Client: This site on an acyl carrier protein from Campylobacterota mixes greasy side chains with many acidic ones. How does a binder cover the former without stranding the latter away from water?

Target: MTEEQIMEKLTEILVDEFEVEPEEVTPDANFFTDLDLDSLDAIDLIVGMDKALKISLKAEDAQKIRTAGEFVQLIMSRI

Starting 79-residue minibinder: NVLDEVPSEAVRERLRRFIEKIREKLAYLKELREKRGDDEAIATRIARYESWIRAFESVLGGDVDEDSRFLVALILAFA

Here is the predicted structure of the unmutated complex.
Amino acid sequence: MTEEQIMEKLTEILVDEFEVEPEEVTPDANFFTDLDLDSLDAIDLIVGMDKALKISLKAEDAQKIRTAGEFVQLIMSRI
Amino acid sequence: NVLDEVPSEAVRERLRRFIEKIREKLAYLKELREKRGDDEAIATRIARYESWIRAFESVLGGDVDEDSRFLVALILAFA
């Protein structure tokens, strides 16, 4: 999968489940301050992406992400 | 047991606080469902979070499901 395909999947989940507007999802968008997710939303998102892409994320790596771009890069490192 | 049988009291307290956060989110989602009518995404989130509560209550009772390990690790990592 490419970076762009992963960003598209992440955007899809954010829009469909978390009521985020598509134009809000940029690489620099902070999940908590820009997209108004709380920690439960972030955990739910991480679990959802892990399952959707069948990757094996490590919790200590995932807890460090703050932005959509950072999450995409973490996922790229695990594919 | 997968969590070394007995979670520490600090771990248990974090799980209890997280269960309360899930219950608060469930209340919000159930209210949202009432306002919007049936929405499959909302219903799926409600079912998922109810399942998470049952899994966490089982962890507090000393029974750890392998599927709960990653979720618990994320909760502890996000503090």

Consultant: Each step tests binder mutations against the baseline, the best design so far. All structures and binding outcomes here are computed, not measured in a lab.

Client: Would you keep the F18L, L71V variant or drop it?

Consultant: Drop it; predicted binding suffers badly. The binder's Phe18 covers target Leu40 and Ile43, whereas leucine only grazes Leu40. Val71 loses even Leu71's faint contacts. Smaller side chains probably leave this hydrophobic surface underfilled.

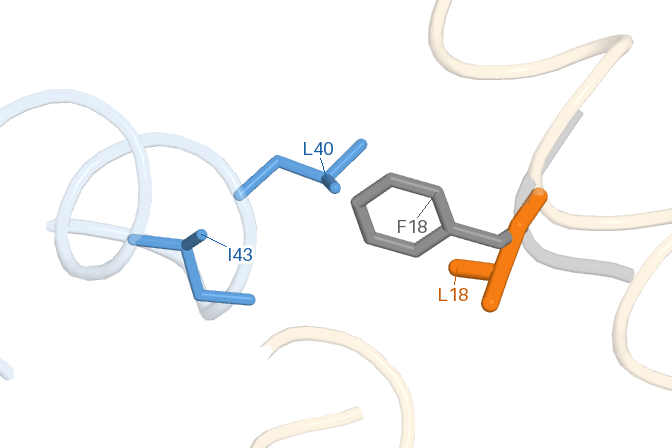
F18L beside target Leu40 and Ile43, with the old side chain gray, the new one orange and target residues blue. Only one of the repeated predictions is pictured each time, with dashes for its possible hydrogen bonds; the discussion ignores those that don't recur across predictions.

Client: What's the binding outcome of K21W with L74Y?

Consultant: A predicted reduction. Trp21 adds packing on target Ser39 and Leu40. Tyr74 hydrogen-bonds to target Asp50 and the Leu57 backbone, but gives up Leu74's hold on Ile43 and Ala59. The binder's Phe70 also loses contacts, suggesting crowding.

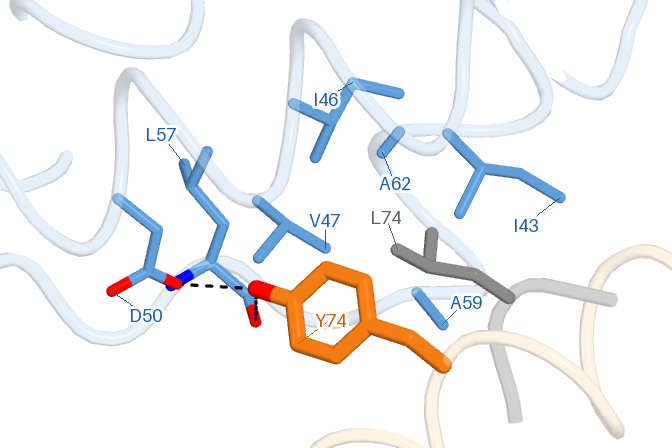
L74Y among target Ile43, Ile46, Asp50, Leu57 and Ala59.

Client: Is the K21Y, F78D variant worth pursuing?

Consultant: No, it is predicted to bind far worse. Tyr21 hydrogen-bonds to target Asp38, but Phe78's packing on target Ala42, Ile43, Ile46 and Gln63 all but vanishes. Aspartate is short and charged, a poor match for nonpolar surface.

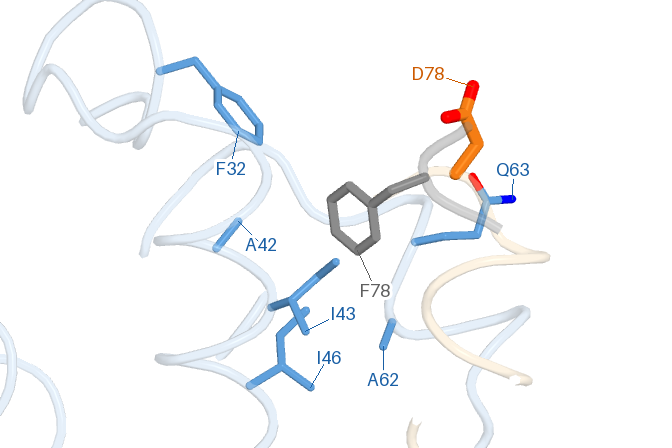
F78D near target Ala42, Ile43, Ile46 and Gln63.

Client: If K21H, Y49R and L71M were made, would binding suffer?

Consultant: Yes, severely, in the prediction. Binder Tyr49 originally packs on target Leu40 and hydrogen-bonds to Asp44. The variant has no reliable placement, so contacts can't explain the loss.

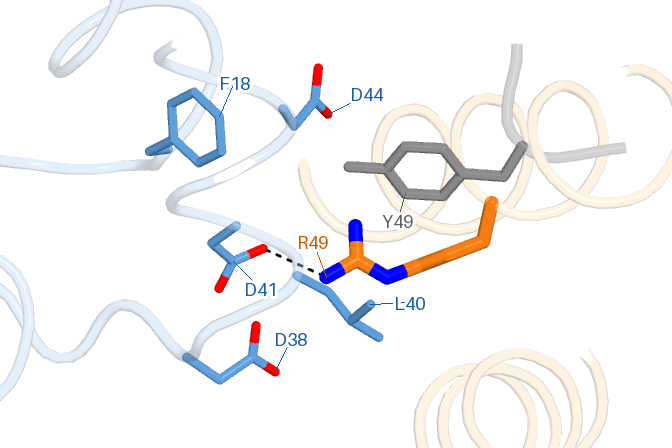
Y49R near target Leu40, Asp41 and Asp44.

Client: Keep or drop L32A with F78D?

Consultant: Drop it; modelled binding falls. Ala32 loses a faint touch on target Glu19, and Asp78 merely brushes target Ser39. With F78D losing alongside different partners, the missing ring is the likely cause.

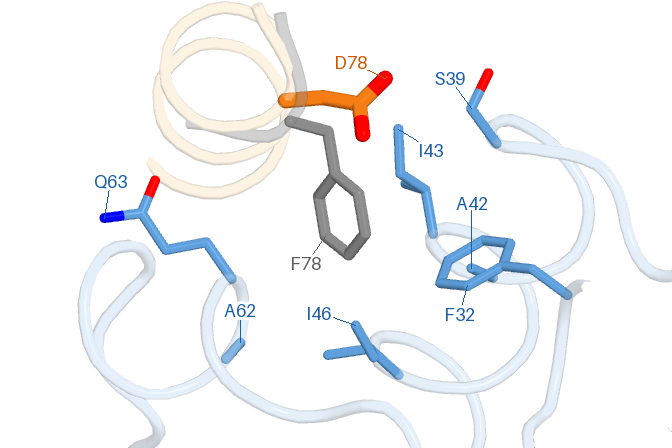
F78D near target Ser39, Ile43 and Ile46.

Client: What comes of K21H with L74Y?

Consultant: Weaker predicted binding. His21 rests on target Leu40. Tyr74 again reaches the target's Leu57 backbone while leaving Ile43, and binder Phe70 again loses Leu57 and Ala59. The hydrogen bond apparently doesn't repay the disturbed packing.

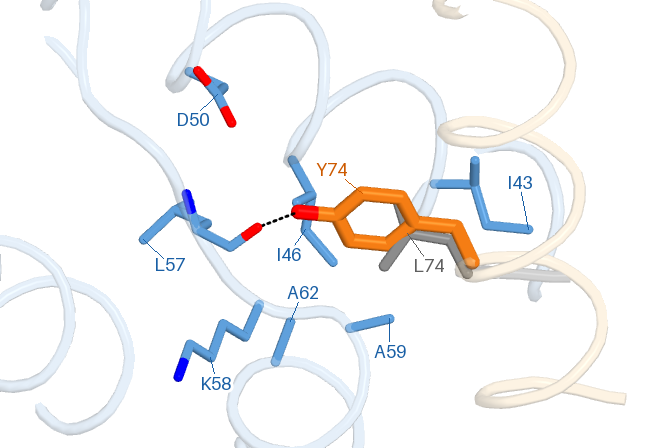
L74Y beside target Ile43, Ile46, Leu57 and Ala59.

Client: Is F70K with I75L worth pursuing?

Consultant: No, expected binding is much worse, with no trustworthy pose. In the baseline, Ile75 hardly touches the target, while Phe70 lies across its Val47, Asp50, Leu57 and Ala59. Lysine plausibly can't replace that broad nonpolar face.

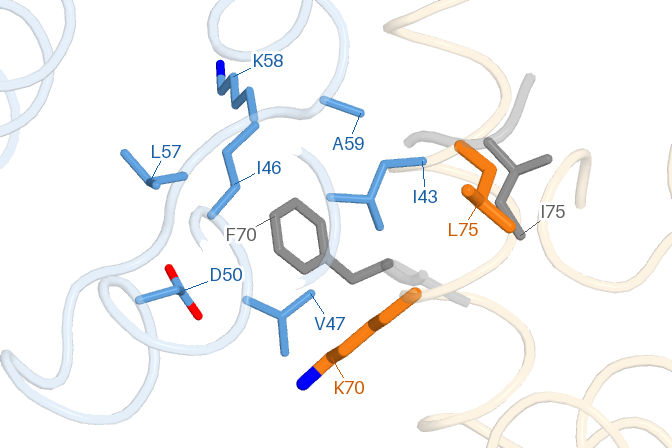
F70K and I75L, laid onto the earlier pose, near target Ile43, Val47, Leu57 and Ala59.

Client: Would binding suffer with F18Y and R45A?

Consultant: Yes, it is predicted to weaken. Tyr18 preserves the ring's packing and adds a hydrogen bond to target Ser39. Ala45, however, forfeits arginine's salt bridges to target Asp41 and Asp44 and its hydrogen bond to the Glu17 backbone, probably the costlier change.

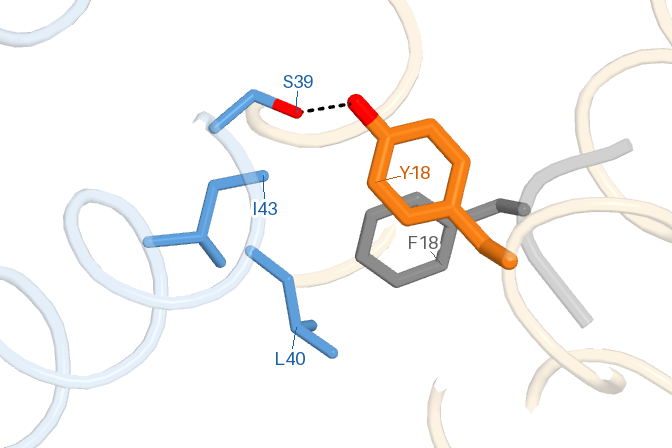
F18Y beside target Ser39, Leu40 and Ile43.

Client: Would you keep L74F with A77L?

Consultant: I'd drop it; computed binding declines. Phe74 adds target Val47 and Ala62, and Leu77 reaches Ala59. But binder Phe70 loses target Asp50 and Ala59, and Phe78 loses Gln63. The extra bulk seems to displace its neighbours.

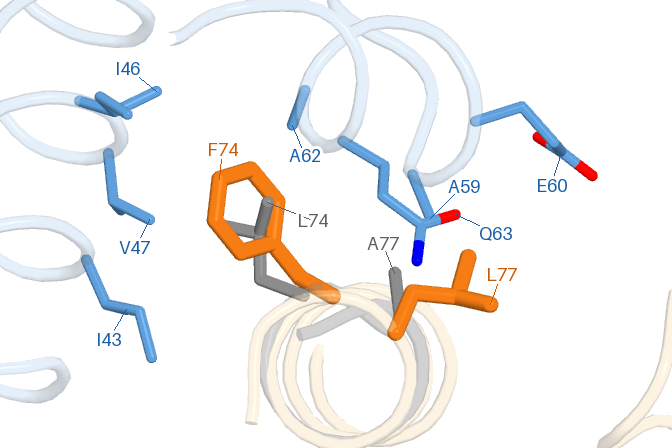
L74F and A77L near target Ile43, Val47, Ala59, Ala62 and Gln63.

Client: What's the outcome of K25P, R36S and R45M?

Consultant: A large predicted reduction, and the pose becomes uncertain. The original side chains form salt bridges with target Glu19, Asp38, Asp41 and Asp44, which no replacement can do. Proline may also disrupt the binder's first helix.

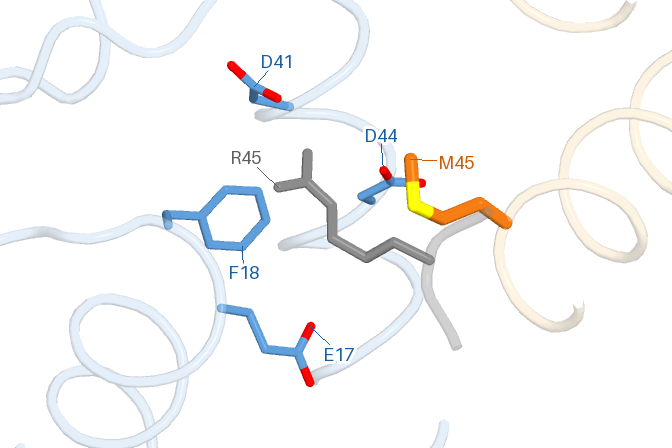
R45M near target Glu17, Phe18, Asp41 and Asp44.

Client: Is A41G with Y49L worth pursuing?

Consultant: Yes, it is predicted to bind better, and becomes the baseline. Gly41 skims target Asp16 and Glu17, while Leu49 loses tyrosine's hydrogen bond and only grazes Leu40 and Asp44. Binder Tyr28 and Leu32 now pack on target Glu19, though Arg36's bridge to it goes. Smaller residues may let the helices settle differently; neither mutation is isolated.

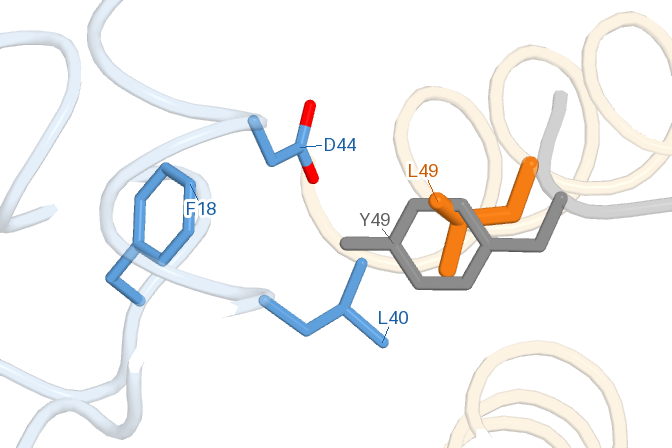
Y49L near target Phe18, Leu40 and Asp44.

Client: If K25I and A77L were added, would binding suffer?

Consultant: Yes, heavily, by prediction, with no dependable pose. Isoleucine can't reproduce Lys25's bridges to target Asp38 and Asp41, and leucine may be too bulky where Ala77 meets target Gln63.

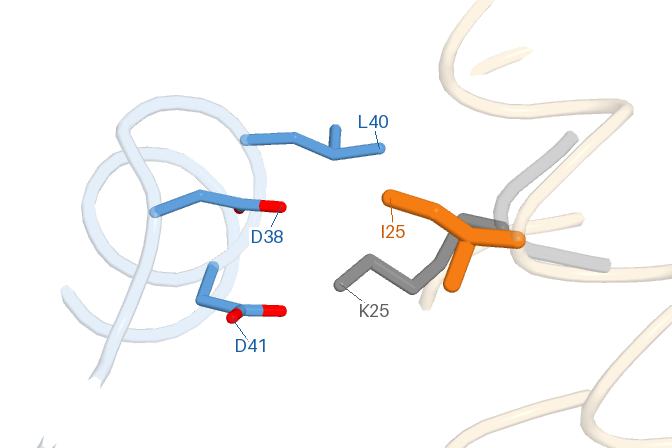
K25I, laid onto the earlier pose, near target Asp38, Leu40 and Asp41.

Client: Keep or drop S51E with W52M?

Consultant: Keep it as the new baseline; predicted binding improves. Glu51 bridges to target Lys51, where serine had no lasting contact. Met52 touches less than tryptophan, which packed on target Ile43, Asp44 and Val47, but binder Arg48 gains Val47, Gly48 and the Asp44 backbone. The charge pair, room for Arg48, or both could be responsible.

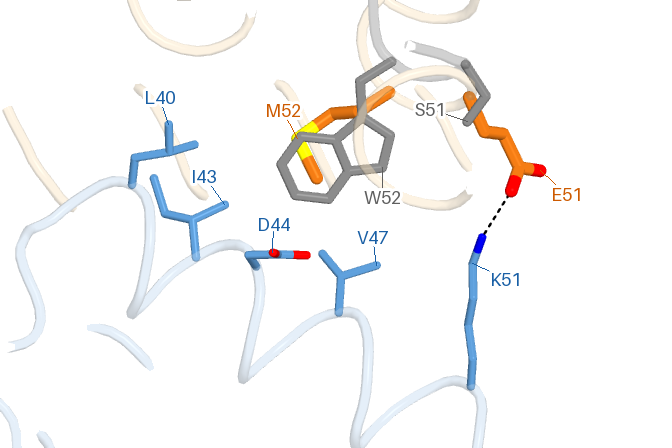
W52M and S51E near target Asp44, Val47 and Lys51.

Client: What results from L32Y, R45I and F70H?

Consultant: A steep predicted reduction, with no credible pose to inspect. Ile45 can't pair with target Asp41 and Asp44, His70 is more polar than the ring covering target Leu57 and Ala59, and Tyr32 enlarges a side chain touching target Glu19. Any could contribute.

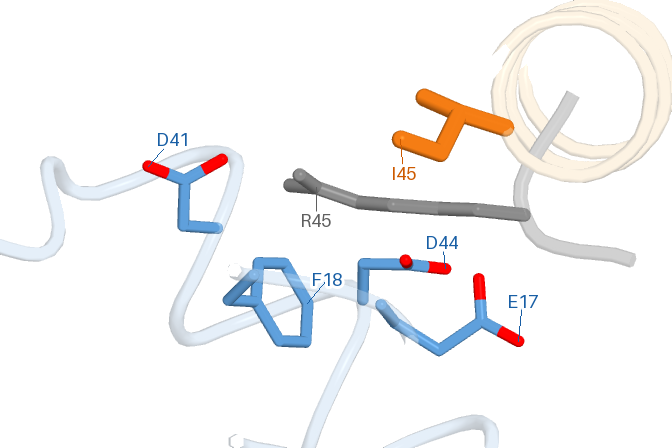
R45I near target Glu17, Phe18, Asp41 and Asp44.

Client: Is the L49Q, A73W, L74I variant worth pursuing?

Consultant: No, modelled binding is far worse. Gln49 hydrogen-bonds to target Asp44, Trp73 scarcely meets Ala59, and Ile74 loses Ile46. Isoleucine's branching may fit less well, but these modest contact changes don't explain so large a fall.

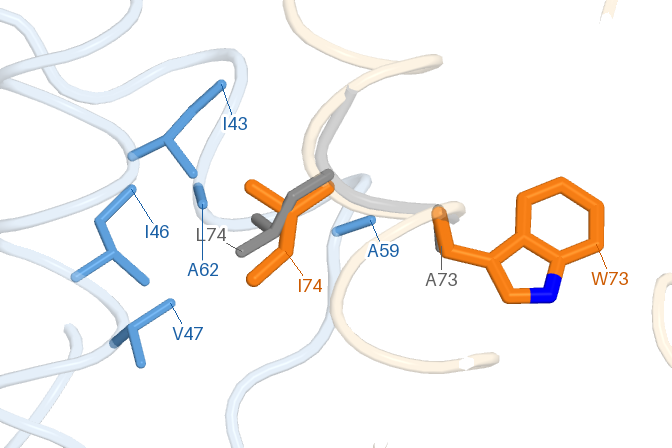
L74I and A73W near target Ile43, Ile46 and Ala59.

Client: Would I22M, K25R and F56V hurt binding?

Consultant: No, predicted binding actually improves, making this the baseline. Arg25 retains lysine's bridges to target Asp38 and Asp41 and its packing on Leu40. Met22 touches Leu40 less than isoleucine, and position 56 has no steady contact either way. Binder Thr44 and Arg45 gain contacts with target Glu17. Arginine's broad guanidinium may suit the paired acids, though the credit can't be separated.

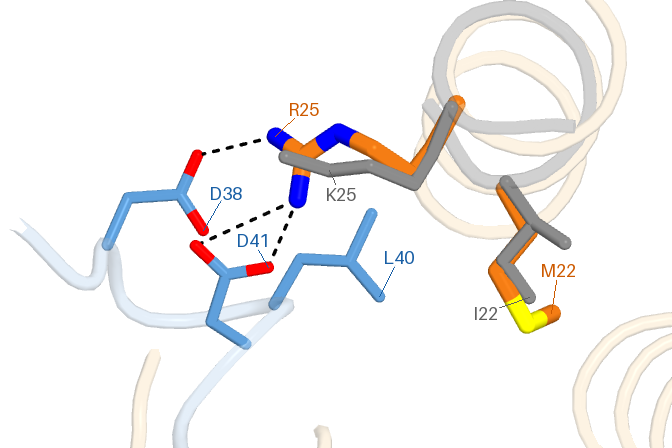
K25R and I22M beside target Asp38, Leu40 and Asp41.

Client: Would you keep M22Q, G41N and L71N?

Consultant: Drop them; predicted binding suffers greatly, and the placement is unreliable. All three original residues touch the target only lightly, so contacts explain little. Polar replacements for Met22 and Leu71 might unsettle the binder's own packing.

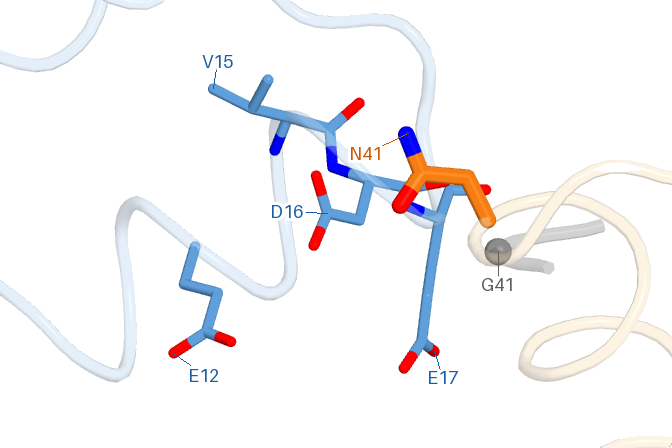
G41N, laid onto the earlier pose, near target Asp16 and Glu17.

Client: Which design is best overall?

Consultant: The one carrying I22M, K25R, A41G, Y49L, S51E, W52M and F56V. It is predicted to bind far better than the start, with a confidently modelled interface.

Final design: NVLDEVPSEAVRERLRRFIEKMRERLAYLKELREKRGDDEGIATRIARLEEMIRAVESVLGGDVDEDSRFLVALILAFA

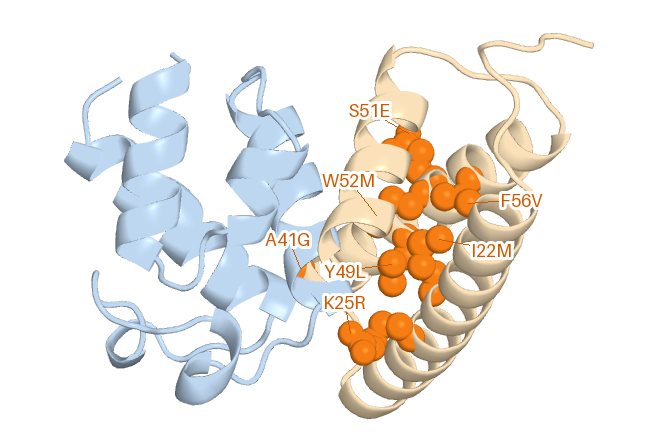
The final complex, target pale blue and binder pale orange, with side chains that differ from the start as orange spheres.

Client: So what does this target want from a binder?

Consultant: The predictions favor well-fitted nonpolar packing bordered by complementary charges, though mutations always come in groups, so individual roles are inferred. Keep binder Phe18 over target Leu40 and Ile43, Phe70 over Leu57 and Ala59, and Leu74 and Phe78 over Ile43 and Ile46, with a small Ala77 beside them.

For the target's acids, they favor long positive side chains: binder Arg25 for Asp38 and Asp41, Arg45 for Asp41 and Asp44, and Arg48 for Glu17 and Asp44. Binder Glu51 complements target Lys51, and positions 49 and 52 accept leucine and methionine in place of large rings.

Avoid neutralizing binder positions 25 and 45, putting polar or charged groups at 70 and 78, enlarging 74, or trading established packing for a new hydrogen bond.